# An antibody Fv against a charged surface of a PadR domain

A surface made of strands and loops and crowded with charges of both signs offers little hydrophobic area to bury. A binder has to pay for displacing water with well-placed salt bridges and hydrogen bonds, while using the few nonpolar side chains available. This is the problem at the site considered here, on a bacterial transcription regulator, a PadR N-terminal domain-containing protein.

Target: MDYKQEPLTPAVFYILLALSIKERHGYDIMKQVEADSHGQVKMGPGTLYGSIKRMLDVGLIVEVDNIKDSRRKFYSLTKKGQKYLSAEIKRYSEVVNLAKNRKLLGVGNLDFGV

Starting Fv: VH: QVQLQESGPGLVKPSETLSLTCTVSGFSIKSDDWHWVRQAPGKGLEWLGVIDGSGDPAYNTPFTSRLTISVDTSKNQFSLKLSSVTAADTAVYYCARGDQKRGLHWGQGTLVTVSS VL: EIVLTQSPDFQSVTPKEKVTITCRASQSVSERLHWYQQKPDQSPKLLIKHADELESGIPSRFSGSGSGTDFTLTINSLEAEDAATYYCQQNIFLPYTFGQGTKLEIK

Predicted complex (target, then binder):
Amino acid sequence: MDYKQEPLTPAVFYILLALSIKERHGYDIMKQVEADSHGQVKMGPGTLYGSIKRMLDVGLIVEVDNIKDSRRKFYSLTKKGQKYLSAEIKRYSEVVNLAKNRKLLGVGNLDFGV
Amino acid sequence: QVQLQESGPGLVKPSETLSLTCTVSGFSIKSDDWHWVRQAPGKGLEWLGVIDGSGDPAYNTPFTSRLTISVDTSKNQFSLKLSSVTAADTAVYYCARGDQKRGLHWGQGTLVTVSS
Amino acid sequence: EIVLTQSPDFQSVTPKEKVTITCRASQSVSERLHWYQQKPDQSPKLLIKHADELESGIPSRFSGSGSGTDFTLTINSLEAEDAATYYCQQNIFLPYTFGQGTKLEIK
Repeated sequence: MDYKQEPLTPAVFYILLALSIKERHGYDIMKQVEADSHGQVKMGPGTLYGSIKRMLDVGLIVEVDNIKDSRRKFYSLTKKGQKYLSAEIKRYSEVVNLAKNRKLLGVGNLDFGV
Repeated sequence: QVQLQESGPGLVKPSETLSLTCTVSGFSIKSDDWHWVRQAPGKGLEWLGVIDGSGDPAYNTPFTSRLTISVDTSKNQFSLKLSSVTAADTAVYYCARGDQKRGLHWGQGTLVTVSS
Repeated sequence: EIVLTQSPDFQSVTPKEKVTITCRASQSVSERLHWYQQKPDQSPKLLIKHADELESGIPSRFSGSGSGTDFTLTINSLEAEDAATYYCQQNIFLPYTFGQGTKLEIK
């Protein structure tokens, strides 16, 4: 199924990506987002939980209980969240293919500045 | 193939402790979550509790004072102890494998009868 | 605690008919709702996971639908071996809970 969705913001994308592996509480999400983005996406708690609230409201993620820590709220992807993540990954894949067709990714031929 | 086998005494006297072990083969108990569910004769399914591979349990509310679930990673087993049993605890006891990404996969079950 | 209420409690059905069983949750469980079949003297067997995903090895006449609070298990063209008790189960919030069961018998 193909959604005609707007591109995800980097924050939303990396939150979905962090949750693709396992359920996580908010602090764990922050750490994973920073690690996965190589420090390019950093969120303080206020920005993180603002994004989480919006993602909960539109149904991309859901709160779940966790056996190890019943006092913290954990989050998990919904099927809608998985579809949004997959669509964004497909969009990035199409951009990479475009770059290949334009000879921008060749080994030893990557000679332009970013 | 993951296989689950319940074992333990089939008869327990009132006021004593019901003790069961589930042996897991074909998969490491350190992964996933491990459940106990029971079913009284002619009745529905009752979730008792769960433990993860690191030994952190959660129990259904009526059982918090009587139920202990534990894991023994060296034997790839997890177990249930239910103290102070009465005839109302007579049931088939199932162990099961699961997590939030999968439904439960059940063992064969073992009948435990509480009787004088 | 999330209460799962199944309907009907019991249904006597004719082979080859379509059967629908419902499960209503007292609050949203998203799609973390699973269906089990239990034949007499057997352990429960997973049929449908995550509301609508058919478990491997389960006949395609079984299907599930729903999200949030309202879920349906459908058996298209009932077979005699489908006589069993069916349970729904949620695993999103502790304690995990089951519906009370729906018993299907063949007329």

Numbering is sequential along each chain, and binder residues are marked heavy or light. The site includes target E23, V62 to K68, and S76 to K79. Each step modifies the current lead, initially the starting Fv, and is compared with it. All structures and binding outcomes here are computed, not measured.

## Step 1: light R32→H / light I92→T

The light R32→H / light I92→T variant is predicted to bind less avidly than the current lead. Light R32 only grazes target E23 and S76, while light I92 rests on target V62 and V64 and shares a backbone hydrogen bond with target D65. Threonine offers those valines less hydrocarbon, a plausible cost, but the variant has no reliable pose to check.

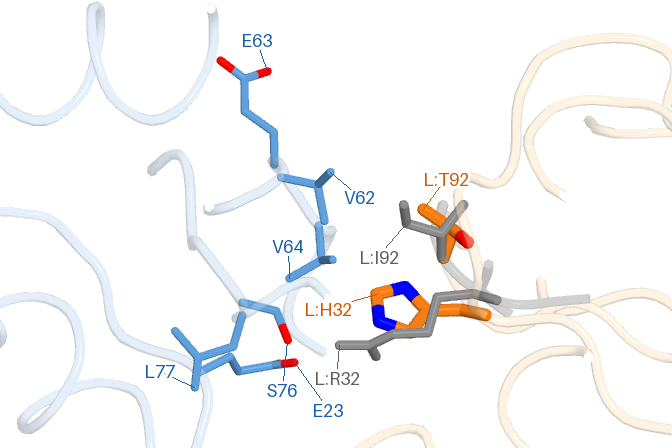
Light I92→T / light R32→H near target E23, V62, V64 and S76, with old side chains gray, new ones orange and target residues blue. The close-ups each come from a single predicted structure, whose polar contacts are dashed; a bond that most other predictions lack is treated as absent in the text.

## Step 2: heavy K101→D / light R32→S

With heavy K101→D / light R32→S, the modelled complex seems far more loosely bound. Both original residues make only marginal contact, heavy K101 with target S20 to K22, and the variant cannot be placed confidently. Contacts explain little, though removing two positive charges and adding a negative one near target E23 may be unfavorable.

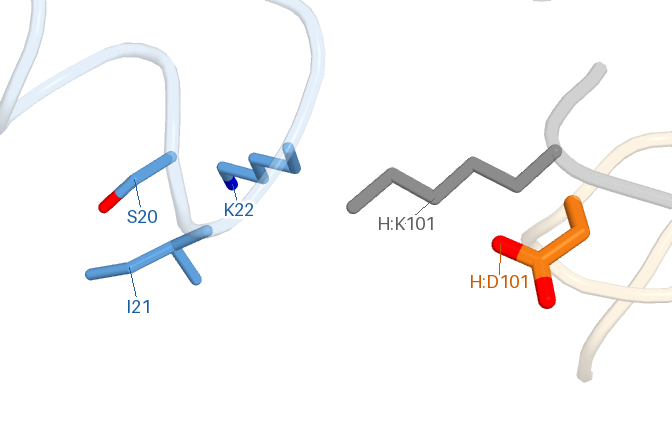
Heavy K101→D beside target S20, I21 and K22.

## Step 3: light E31→Y / light F93→N

Here light E31→Y / light F93→N lowers predicted binding. Light E31 lies against target T78 and K79 and hydrogen-bonds to the latter's backbone, while light F93 covers target E63 and D65. The new geometry is uncertain, but a bulky tyrosine may be unable to reproduce the glutamate's bond.

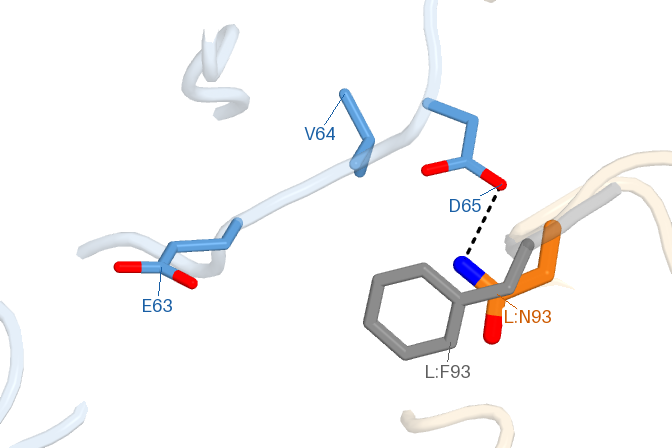
Light F93→N beside target E63, V64 and D65.

## Step 4: light D52→A / light F93→M

The light D52→A / light F93→M variant is expected to bind far less avidly. Alanine cannot keep the salt bridge from light D52 to target K79, and methionine replaces the ring over target E63 and D65. The lost charge pair is a likely cause, although no dependable pose emerges and the changes are not separated.

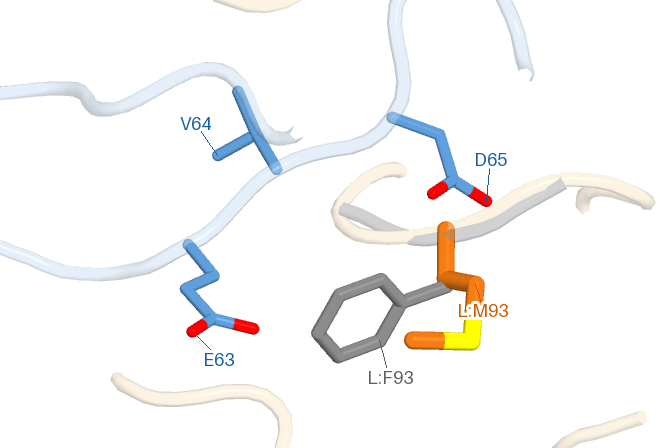
Light F93→M, laid onto the earlier design's pose, near target E63 to D65.

## Step 5: heavy Q100→E / light R32→T

With heavy Q100→E / light R32→T, the computed complex seems much more loosely bound. Heavy Q100 sits against target E23 and hydrogen-bonds to the backbone of target D65. The variant's placement is unresolved, but adding a carboxylate between two acidic residues while removing a nearby arginine probably creates repulsion.

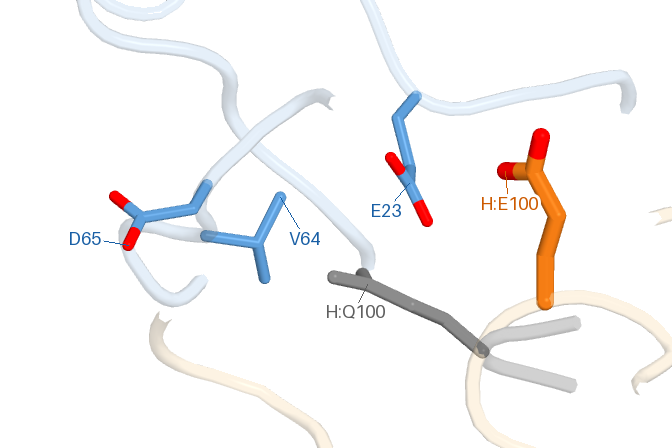
Heavy Q100→E, superposed on the earlier design's pose, with target E23, V64 and D65.

## Step 6: heavy D33→E / light F93→G

Here heavy D33→E / light F93→G keeps predicted binding about steady, and the current lead stays. Heavy E33 meets target I67 as the aspartate does. Light G93 gives up the ring's contact with target E63 and scarcely reaches target D65. Unless the changes offset each other, phenylalanine seems to add little on this acidic patch.

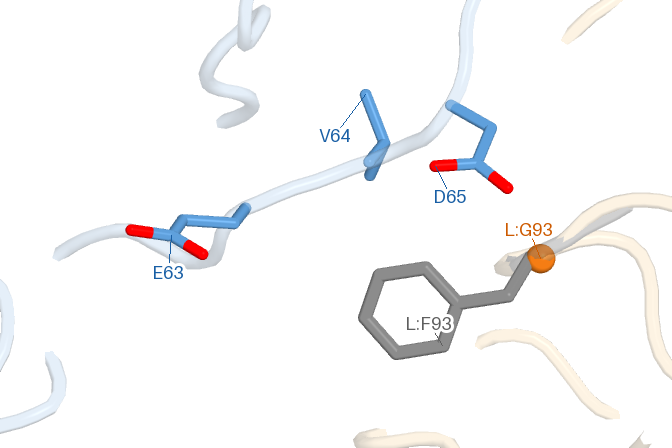
Light F93→G next to target E63, V64 and D65.

## Step 7: heavy Q100→H / light I92→H

The heavy Q100→H / light I92→H variant is predicted to bind less avidly. It replaces both the glutamine at target E23 and D65 and the isoleucine on target V62 and V64, and yields no trustworthy pose. Together with step 1, this suggests that polar side chains suit the valines poorly, though neither step isolates that effect.

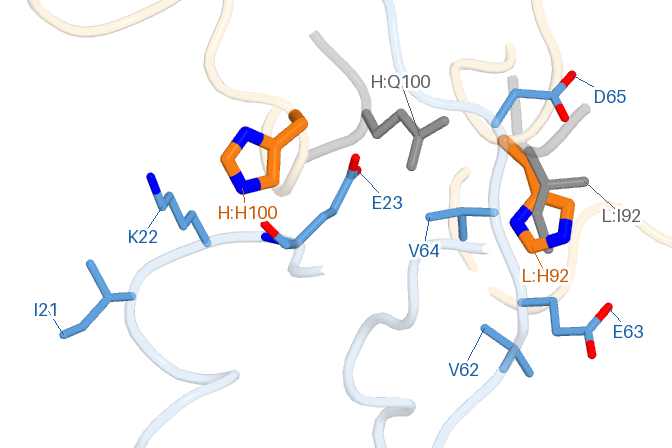
Light I92→H / heavy Q100→H among target I21 to E23 and V62 to D65.

## Step 8: light E53→D / light F93→R

With light E53→D / light F93→R, the modelled complex seems more tightly bound, and both changes enter the current lead. The shorter light D53 loses packing against target K79 but keeps the salt bridge. Light R93 trades aromatic contact for a hydrogen bond to the backbone of target E63. Its positive charge may also suit the acidic surroundings, though either change could contribute.

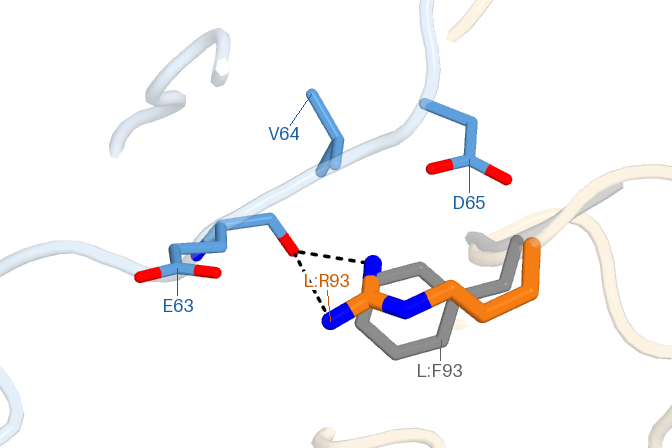
Light F93→R alongside target E63, V64 and D65.

## Step 9: light E31→A / light D53→S

Here light E31→A / light D53→S sharply lowers predicted binding. Light A31 still touches target K79 but loses the hydrogen bond to its backbone, and light S53 reduces a salt bridge to a glancing contact. This lysine appears to need polar, acidic partners as well as contact.

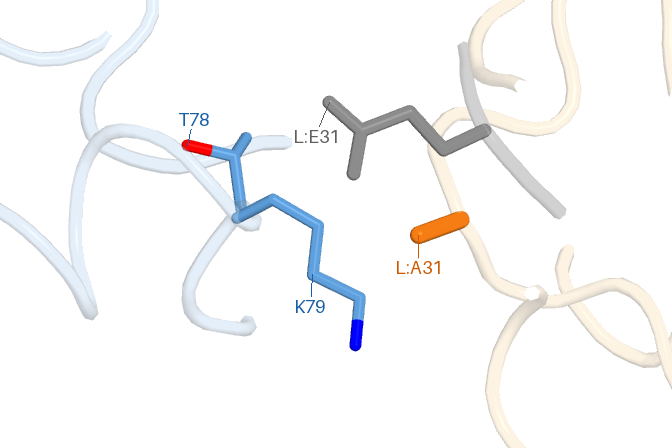
Light E31→A beside target T78 and K79.

## Step 10: light E31→S / light D52→Y

The light E31→S / light D52→Y variant is expected to bind far less avidly. It removes the carboxylates that give target K79 a backbone hydrogen bond and a salt bridge. No reliable pose results, but the outcome fits steps 4 and 9, which also strip acids from around this lysine.

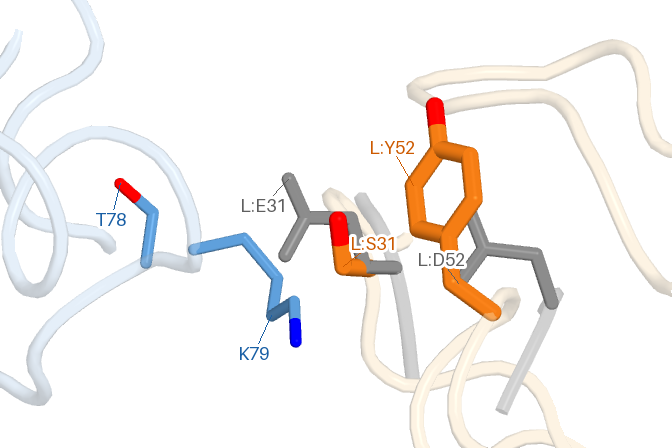
Light E31→S / light D52→Y around target T78 and K79.

## Step 11: heavy P57→A / light L94→F

With heavy P57→A / light L94→F, the computed complex seems more tightly bound, and it becomes the current lead. Light F94 retains leucine's backbone hydrogen bond and packing with target D65, and extends over target N66 and I67. Heavy A57 loses proline's faint contact with target I67.

Nearby, heavy D52 takes over from heavy D33 against target I67, and heavy S54 gains a hydrogen bond to target K68 as heavy D56 stops packing there. Wider coverage of the loop may explain the gain, but removing the proline could also help CDR-H2 settle.

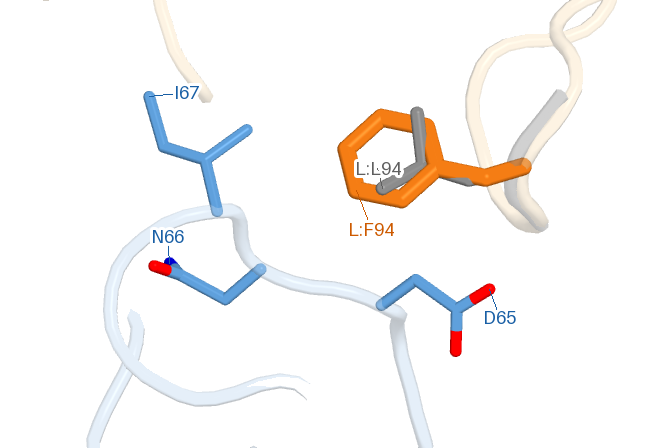
Light L94→F against target D65, N66 and I67.

## Step 12: light R93→T / light F94→M

Here light R93→T / light F94→M greatly lowers predicted binding. Light T93 loses the bond to the target E63 backbone and only brushes target D65. Light M94 keeps the same partners as phenylalanine, while heavy D33 replaces heavy D52 on target I67. The missing arginine is the more visible loss, although flexible methionine may also pack less well.

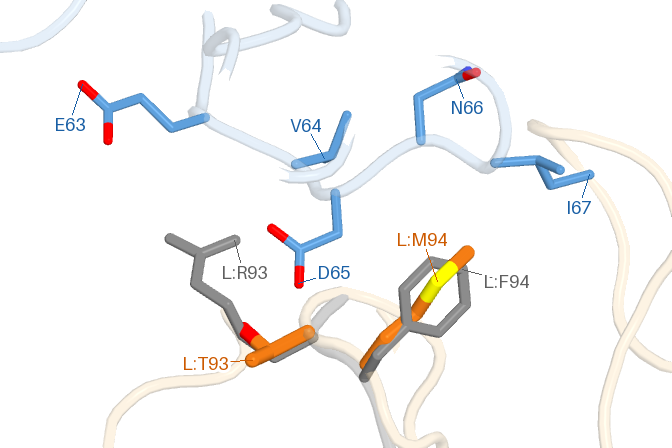
Light F94→M / light R93→T along target E63 to I67.

## Step 13: light R93→G / light F94→L

The light R93→G / light F94→L variant is predicted to bind less avidly. Glycine forfeits the hydrogen bond to target E63, and leucine reaches target D65 and I67 but not N66. New contacts from heavy D56 to target K68 and heavy A58 to target I67 apparently fail to compensate.

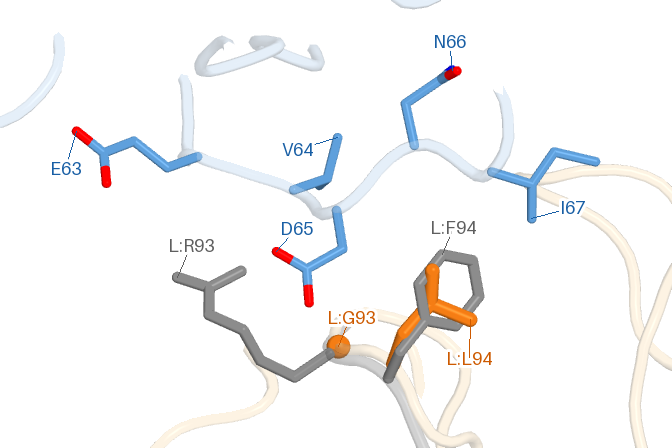
Light F94→L / light R93→G facing target E63 to I67.

## Step 14: heavy D33→Y / light R93→G

With heavy D33→Y / light R93→G, the modelled complex seems more loosely bound. Heavy Y33 turns a slight touch on target I67 into packing, joined by heavy D56, but the bond to target E63 disappears again. Glycine seems an adequate substitute for phenylalanine in step 6, yet a poor one for arginine, probably because there is now a useful interaction to lose.

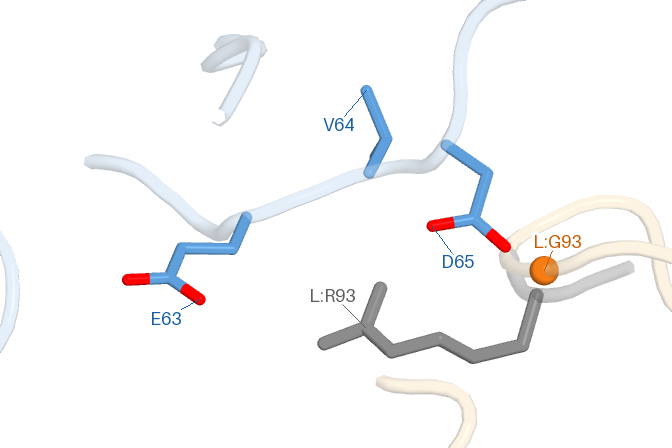
Light R93→G near target E63, V64 and D65.

## Step 15: heavy Q100→H / light H50→F

Here heavy Q100→H / light H50→F raises predicted binding, and both changes are carried forward. Light H50 hardly meets target K79, whereas light F50 hydrogen-bonds to it through its own backbone. Heavy Q100, by now packed against target E23 and bonded to its backbone, gives way to a histidine with no persistent contact.

Neighboring heavy K101 gains a salt bridge to target E23 and a hydrogen bond to the target D65 backbone. The benefit may therefore be indirect, with lysine moving into space the glutamine vacates. The same histidine appears in step 7, which further implicates light I92→H there, although the backgrounds differ.

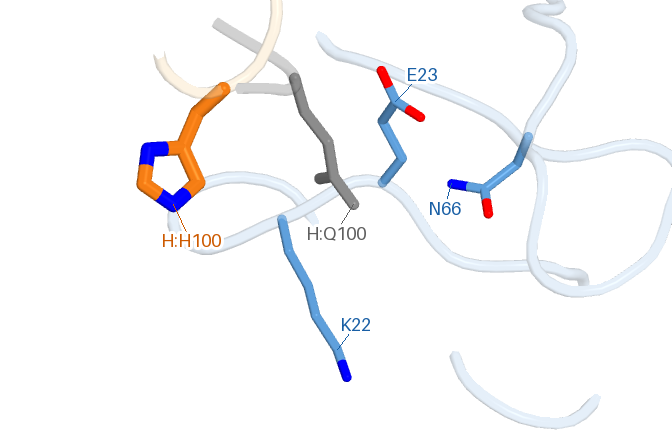
Heavy Q100→H with target K22, E23 and N66.

## Step 16: heavy K101→V / light D53→E

The heavy K101→V / light D53→E variant is expected to bind far less avidly. Valine loses all of the lysine's interactions with target E23 and D65. Light E53 preserves the salt bridge to target K79, and light R32 gains contact with target V64, so losing the lysine is the likelier cause.

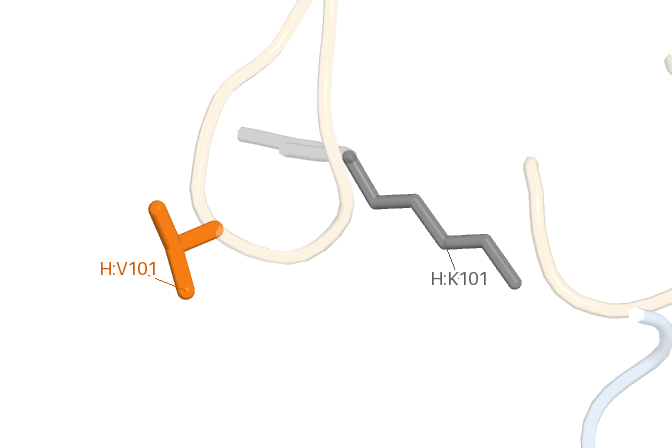
Heavy K101→V, with the old binder laid onto the new pose and no target residue close enough to draw.

## The resulting design and the target's preferences

The best design is that of step 15, with a confidently modelled interface and far stronger predicted binding than the start. It carries heavy P57→A / Q100→H and light H50→F / E53→D / F93→R / L94→F.

Final Fv: VH: QVQLQESGPGLVKPSETLSLTCTVSGFSIKSDDWHWVRQAPGKGLEWLGVIDGSGDAAYNTPFTSRLTISVDTSKNQFSLKLSSVTAADTAVYYCARGDHKRGLHWGQGTLVTVSS VL: EIVLTQSPDFQSVTPKEKVTITCRASQSVSERLHWYQQKPDQSPKLLIKFADDLESGIPSRFSGSGSGTDFTLTINSLEAEDAATYYCQQNIRFPYTFGQGTKLEIK

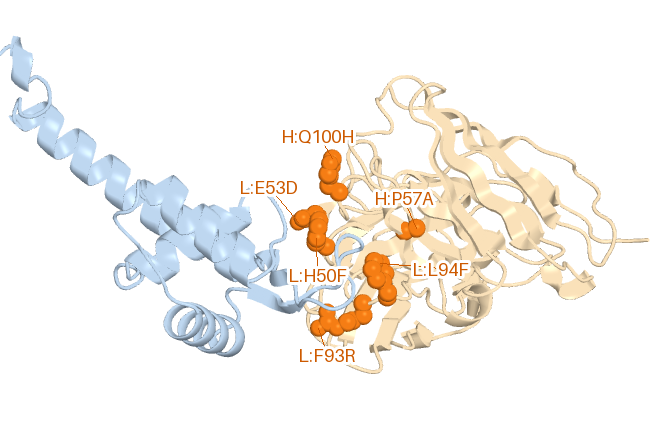
The whole final complex, with the target pale blue, the binder pale orange and side chains that differ from the start as orange spheres.

Because the changes come in pairs, preferences at single positions remain inferences. The predictions favor matching charge locally. Target K79 takes acids at light 31, 52 and 53, and target K68 pairs with heavy D52 and D56, supported by heavy S54. Target E23 takes positive partners, heavy K101 and light R32, the latter also bonding to target S76.

Along target E63 to I67, the predictions favor a hydrophobic side chain at light 92 against target V64, an arginine at light 93 reaching the target E63 backbone, and an aromatic ring at light 94 across the loop. The backbones of light 92 and 94 hold target D65. Heavy H100 and light F50 are favored as a pair, possibly for indirect reasons.

The predictions argue against removing acids around target K79, placing acids or losing positive charge near target E23, making light 92 polar, and shortening light R93.